The surface this binder covers, on a cold-shock domain (CSD) protein from Micrococcales, spans strands, loops and short helical stretches, and mixes aromatic and aliphatic side chains with polar and charged ones.

The target's sequence is MSASDKPPAADLATITTWLPEESHGVATTDTDRHEVWIFFPMLRGGLRTDQLYVGKRVHLTYEPTPDQDGYKWIGIEVTPLPR

The 64-residue minibinder starts as MNSSYEERILEKILEFFRELGAEVSEEELEIIISFLKKRGLDEEMLKEYVKILREEWNAARKSQ

Predicted starting complex, target first:
């Protein structure tokens, strides 16, 4: 992030890809349908890798990335939905 | 590619260890190391990052 960077984006999202053996995947955001690359060290708030599966609803913060495995967006924090 | 980018990823991983403490399994640690190996770091940088991760993992377990 440069000195003029915007705050990171936040949205609700749905896990659309999860690769348990590699512990990474993709979450697709609700508002703009961004495909956000995530992996398990971004999990916060007690969220564990064995709780992730395609279709799971999460909250995430994320930012643009020019070079993450072909994805334009990378996760910062992935948290459970508030109850 | 950019070493500052890889340093940011390492910092996020260390924050993860601080949150979970001793709950990070050795299997989870090995998955993180495997991810770093895929990043194309040079040999010396990879050795340094793996050392940092193992030290932080051991410290987290001892703080329990």
């Amino acid at each position: 992030m440069s000195a003029s960077d915007k705050p990171p984006a936040a949205d609700l999202a749905t896990i659309t890809t999860w690769l348990p053996e590699e512990s990474h995947g993709v979450a697709t955001t609700d508002t703009d349908r961004h495909e956000v690359w995530i992996f398990f060290p971004m999990l916060r708030g007690g969220l564990r890798t064995d709780q992730l599966y395609v279709g799971k609803r999460v909250h995430l913060t994320y930012e643009p990335t020019p070079d993450q495995d072909g994805y334009k967006w990378i996760g910062i924090e992935v948290t459970p939905l508030p109850r | 590619m950019n070493s500052s980018y890889e340093e940011r990823i390492l910092e996020k991983i260390l924050e993860f260890f601080r949150e979970l403490g001793a709950e990070v399994s050795e299997e989870e640690l090995e998955i993180i190391i495997s991810f770093l190996k895929k990043r194309g770091l040079d040999e010396e940088m990879l050795k340094e990052y793996v050392k940092i991760l193992r030290e932080e993992w051991n410290a987290a377990r001892k703080s329990q």

Every structure and outcome here is computed, not measured: effects come from comparing how well the modelled interfaces hold together. Each step mutates the binder and is judged against the parent, the best design so far. The starting design has no reliably placed pose on the target.

Step 1. How does binding shift, if at all, with Ile31→Trp and Phe35→Leu?

Prediction: It shifts downward, and both are dropped. The pair adds a bulky ring to helix 2 and removes another one turn along. Neither parent nor variant docks convincingly, so contacts cannot explain the loss.

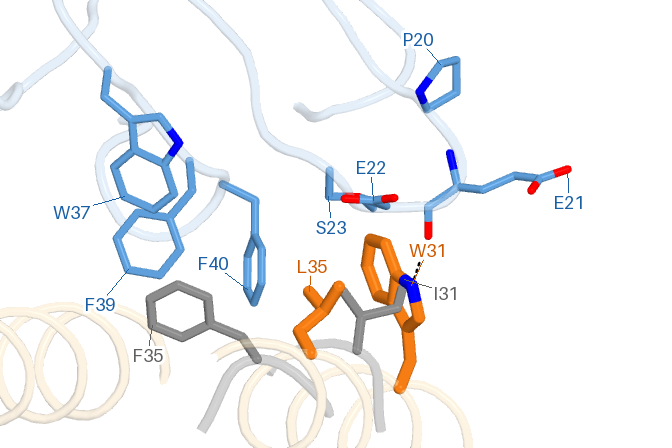
Ile31→Trp and Phe35→Leu near target Glu22, Trp37 and Phe39, with old side chains gray, new ones orange and target residues blue. Dashes in these pictures mark polar contacts in a single prediction; some don't hold up in repeat predictions, and the text doesn't count them.

Step 2. How should the variant with Glu19→Ile and Arg39→Phe rank against the parent?

Prediction: Below it. A charge on each of helices 1 and 2 becomes hydrophobic. Such side chains need somewhere to bury themselves, and no dependable pose shows them finding it.

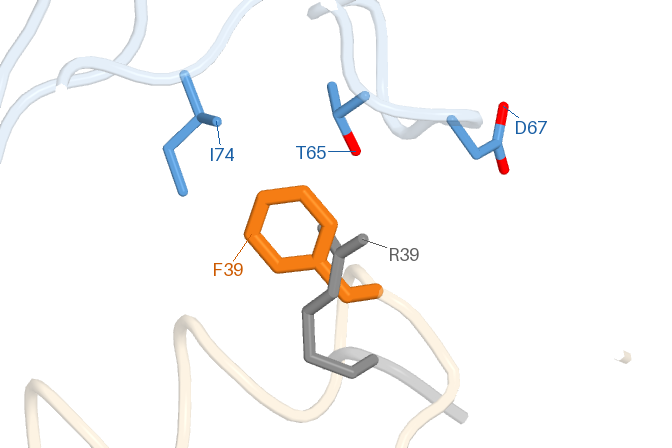
Arg39→Phe with target Thr65, Asp67 and Ile74.

Step 3. Should Arg8→Gln with Ile13→Leu be considered a gain in binding?

Prediction: No, it loses binding. Helix 1 gives up a positive charge, and the branch in side chain 13 moves one carbon outward. The placement stays uncertain, leaving the cause open.

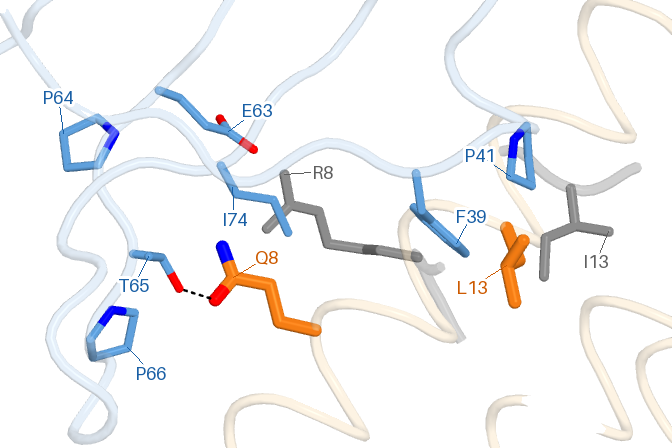
Arg8→Gln and Ile13→Leu with target Phe39, Pro41, Thr65 and Ile74.

Step 4. Which way does binding move with Phe16→Ile and Lys38→Glu?

Prediction: Downward. Position 16 in helix 1 becomes smaller but stays hydrophobic, while position 38 in helix 2 reverses its charge. No trustworthy interface emerges, and the two effects cannot be separated.

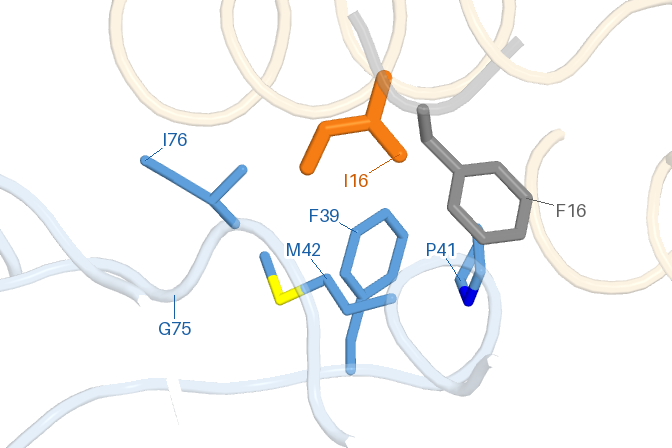
Phe16→Ile with target Pro41, Met42 and Ile76.

Step 5. Where does Lys12→Phe with Glu26→Arg stand relative to the parent?

Prediction: Below it. An aromatic ring replaces a flexible, charged side chain in helix 1, and an acid early in helix 2 turns basic. The binder still has no settled place on the target.

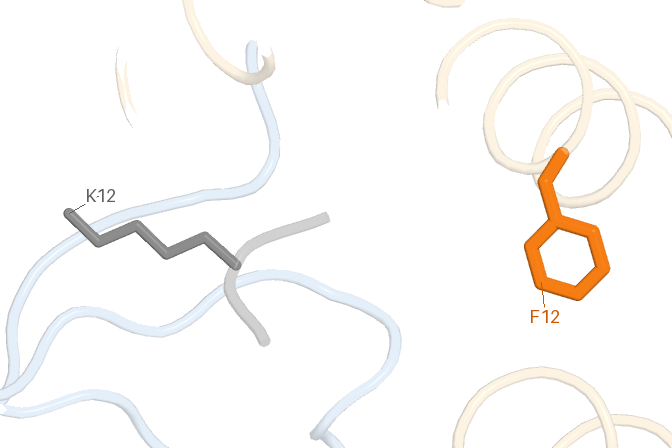
Lys12→Phe, with no target residue near enough to draw.

Step 6. Do Glu15→Lys and Glu28→Asp gain binding?

Prediction: No, they lose it. The first reverses a charge on helix 1; the second keeps an acid on helix 2 but shortens its reach. Without a credible pose, neither can be tied to a lost contact.

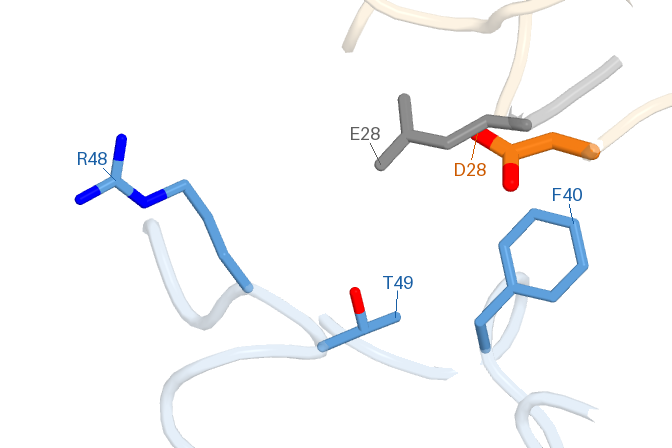
Glu28→Asp with target Phe40, Arg48 and Thr49.

Step 7. How does binding shift with Phe35→Ile and Lys38→Ile?

Prediction: It shifts downward. Helix 2 trades a ring and a charge for two β-branched side chains, which generally suit helices only moderately. That may contribute, but the docking is too uncertain to say.

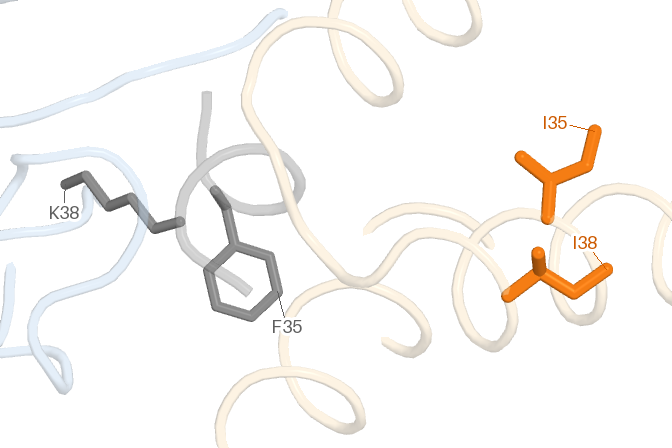
Phe35→Ile and Lys38→Ile, with no target residue close enough to show.

Step 8. How does Glu15→Thr with Phe35→His rank?

Prediction: Below the parent, again without a firm pose. Helix 1 loses an acid, and position 35 keeps a ring but becomes more polar. Leu, Ile and His have all replaced Phe35 in losing pairs, which hints that the phenyl ring is useful without proving it.

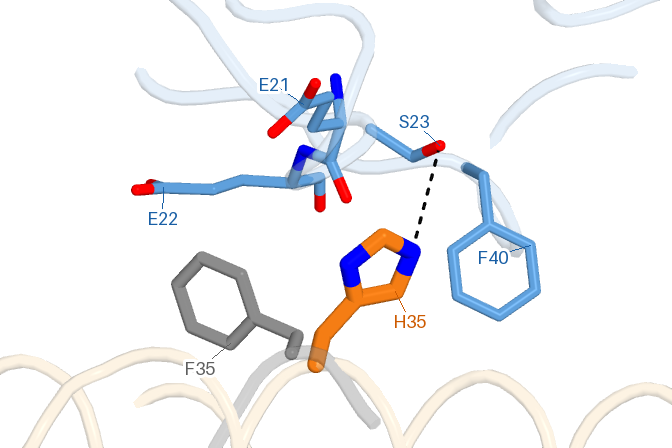
Phe35→His with target Glu21, Glu22, Ser23 and Phe40.

Step 9. Is Ile13→Leu with Glu28→Asp a gain-of-binding variant?

Prediction: No, it loses binding. These two conservative mutations, one per helix, have each appeared with another partner. Combining them leaves the pose unresolved and does not reveal which one costs more.

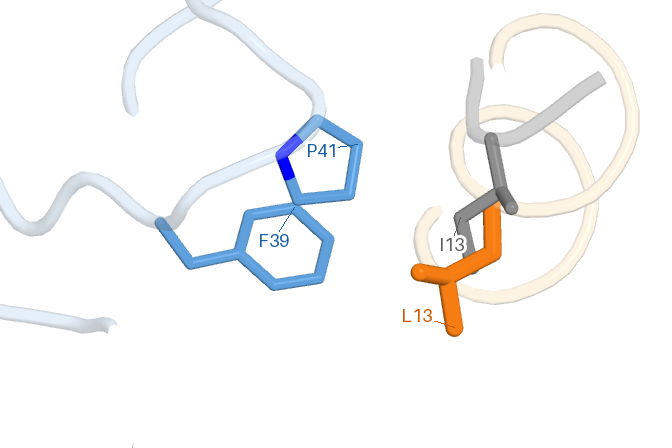
Ile13→Leu with target Phe39 and Pro41.

Step 10. What happens to binding with Glu19→Leu and Arg39→Tyr?

Prediction: It falls. This revisits the positions of step 2 with a better helix former at 19 and a more polar ring at 39. Removing these two charges again yields no believable interface.

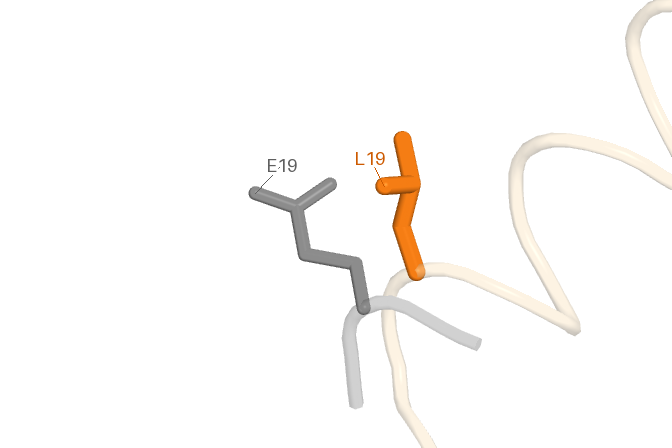
Glu19→Leu, with no target residue within drawing range.

Step 11. How should Lys12→Leu with Arg39→Tyr rank against the parent?

Prediction: Below it. Each helix exchanges a positive charge for a more hydrophobic side chain, and the placement remains doubtful. Together with steps 2, 5 and 10, this suggests that extra hydrophobicity at these positions is not enough to anchor the binder.

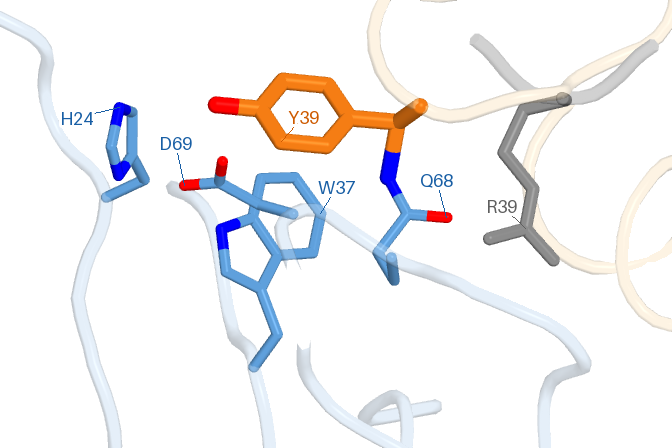
Arg39→Tyr with target His24, Trp37, Gln68 and Asp69.

Step 12. Should Ile13→Val with Glu15→Asp count as a gain?

Prediction: No, it loses binding. Both helix 1 side chains lose a carbon, and both replacements are poorer helix formers. A less stable helix is one possible reason, though there are no reliable contacts to go on.

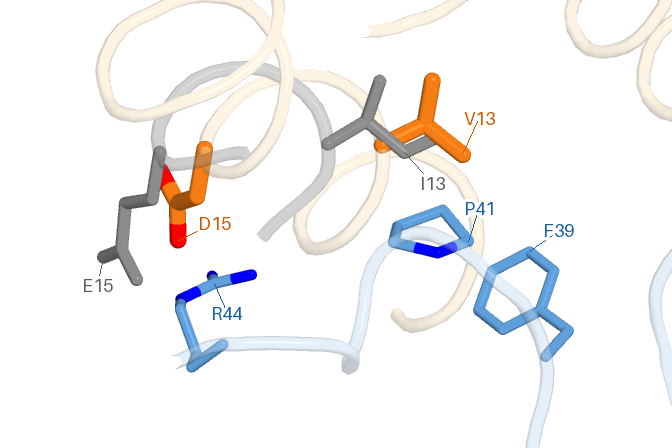
Ile13→Val and Glu15→Asp with target Phe39, Pro41 and Arg44.

Step 13. Does binding shift with Arg8→Gln and Glu19→Asp?

Prediction: Yes, downward. Helix 1 loses a positive charge near one end and has an acid shortened near the other. The model cannot place this variant with any assurance either.

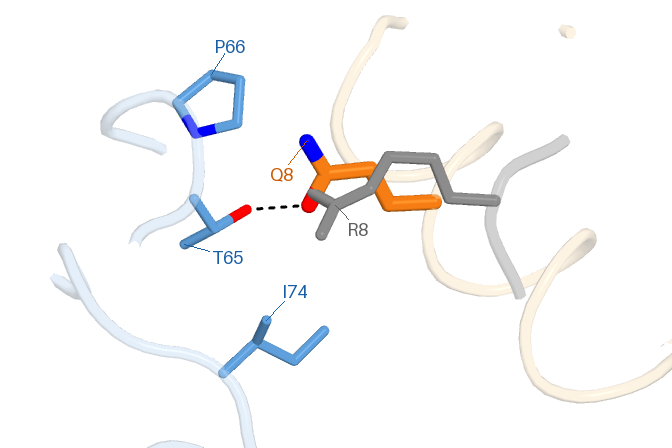
Arg8→Gln with target Thr65, Pro66 and Ile74.

Step 14. Where does Tyr5→Asp with Ile31→Thr rank?

Prediction: Below the parent, which is still the starting design. Small polar groups replace a ring in helix 1 and an aliphatic side chain in helix 2. That leaves less surface for packing, but no stable pose confirms this as the cause.

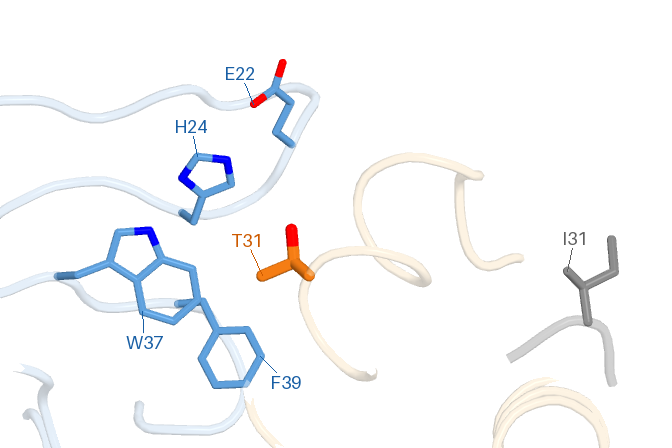
Ile31→Thr with target Glu22, His24, Trp37 and Phe39.

Step 15. Should Phe16→Gln with Ile32→Phe be considered a gain in binding?

Prediction: Yes, a large one, and both carry forward. The parent had no dependable contacts, whereas this variant has a defined pose. In helix 1, Gln16 lies against the target's Pro41 and Met42 and hydrogen-bonds to the backbone of its Ile76. In helix 2, Phe32 nestles against the target's Phe39, Phe40 and Pro41.

A broad ring plausibly suits that aromatic and proline surface, while glutamine's amide offers a hydrogen bond that neither the original Phe nor the Ile of step 4 could make. The mutations arrive together, so neither can take sole credit.

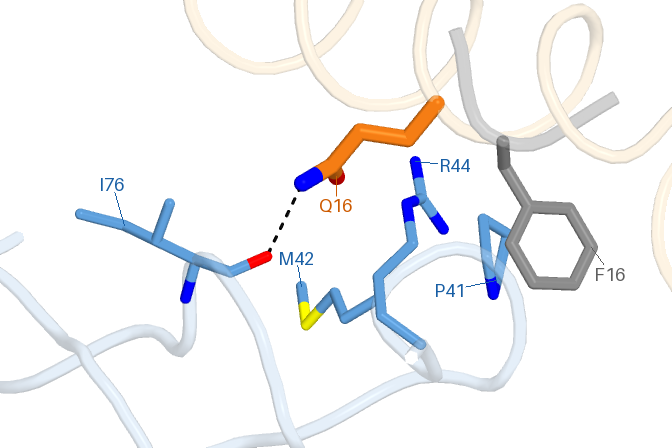
Phe16→Gln with target Pro41, Met42, Arg44 and Ile76.

Step 16. How does binding shift with Asn2→Pro and Ile13→Leu?

Prediction: It shifts upward, and this variant becomes the parent. In helix 1, Ile13 touched the target's Phe39; Leu13 keeps that contact and also reaches Trp37, so its shape may fit the two rings better. Position 2, in the loop before helix 1, has no lasting target contact as Asn or Pro, although proline could help by stiffening that end.

Ile13→Leu was also in the losing pairs of steps 3 and 9. Any benefit may therefore depend on its partner mutation, or on a binder that is already docked.

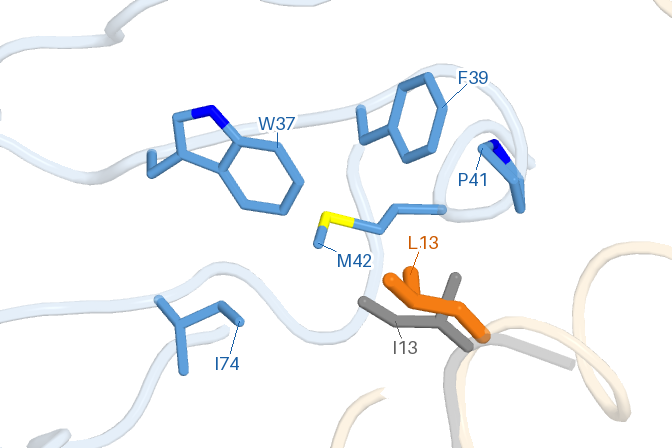
Ile13→Leu with target Trp37, Phe39 and Pro41.

Step 17. How should Glu28→Tyr with Lys38→Asn rank against the parent?

Prediction: Far below it, and both are discarded. The variant no longer has a reliable pose. In the parent's helix 2, Glu28 rests on the target's Phe40, forms a salt bridge with its Arg48 and hydrogen-bonds to its Thr49, while Lys38 only grazes its Glu22. Tyrosine is bulkier and cannot make the salt bridge, so position 28 is the likelier cause, though the mutations are not tested separately.

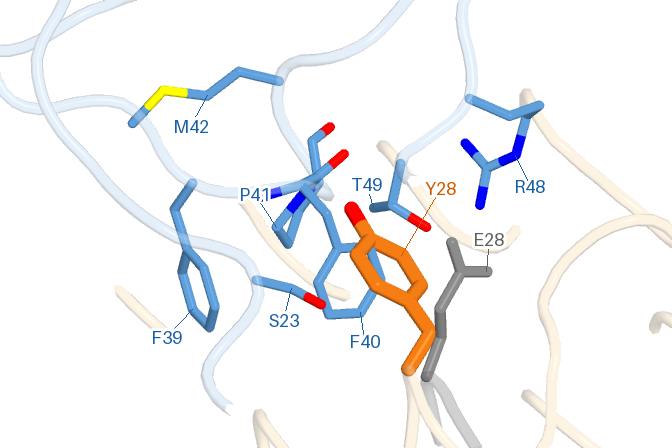
Glu28→Tyr with target Phe40, Arg48 and Thr49.

The best design overall comes from step 16 and carries Asn2→Pro, Ile13→Leu, Phe16→Gln and Ile32→Phe. It is predicted to bind far better than the start, with a confidently modelled interface.

Its sequence is MPSSYEERILEKLLEQFRELGAEVSEEELEIFISFLKKRGLDEEMLKEYVKILREEWNAARKSQ

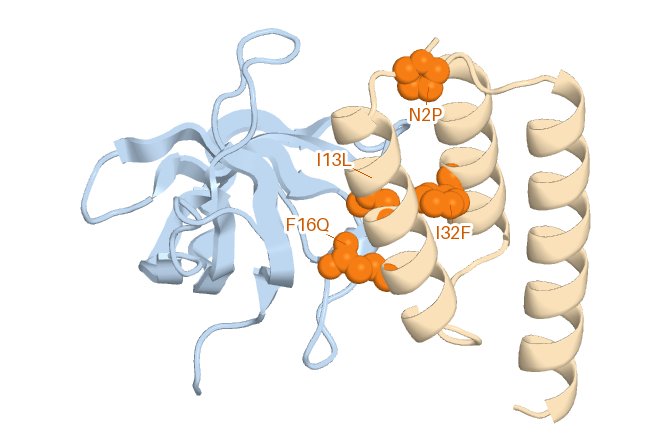
The final complex, with the target pale blue, the binder pale orange and side chains that differ from the start as orange spheres.

What does this target want from a binder?

The predictions favor a hydrophobic face, formed by two helices, over the target's Trp37, Phe39, Phe40 and Pro41. The binder's Leu13 and Phe35 cover Trp37 and Phe39, its Phe17 and Leu20 cover Phe40 and Pro41, and its Phe32 spans Phe39 through Pro41. At the margins, the binder's Ile9 meets the target's Ile74, and its Ile31 lies along Glu21, Glu22 and Ser23.

Around that core, they favor polar side chains with enough reach. The binder's Gln16 bonds to the backbone of the target's Ile76, and its Glu19 and Glu28 pair with Arg44 and Arg48 respectively, with Glu28 also bonding to Thr49. The binder's Tyr5 hydrogen-bonds to the target's Thr65 and leans on Thr65 and Pro66, while its Glu6 bonds to Gln68. Several of these roles rest on the modelled structure alone.

The clearest thing to avoid is replacing the acid at binder position 28 with a bulky neutral ring. More tentatively, the predictions discourage shortening Glu19 or Glu28, replacing Phe35, or exchanging the charges at 12, 19 and 39 for hydrophobic groups, since those mutations were tried only in pairs on a parent with no settled pose.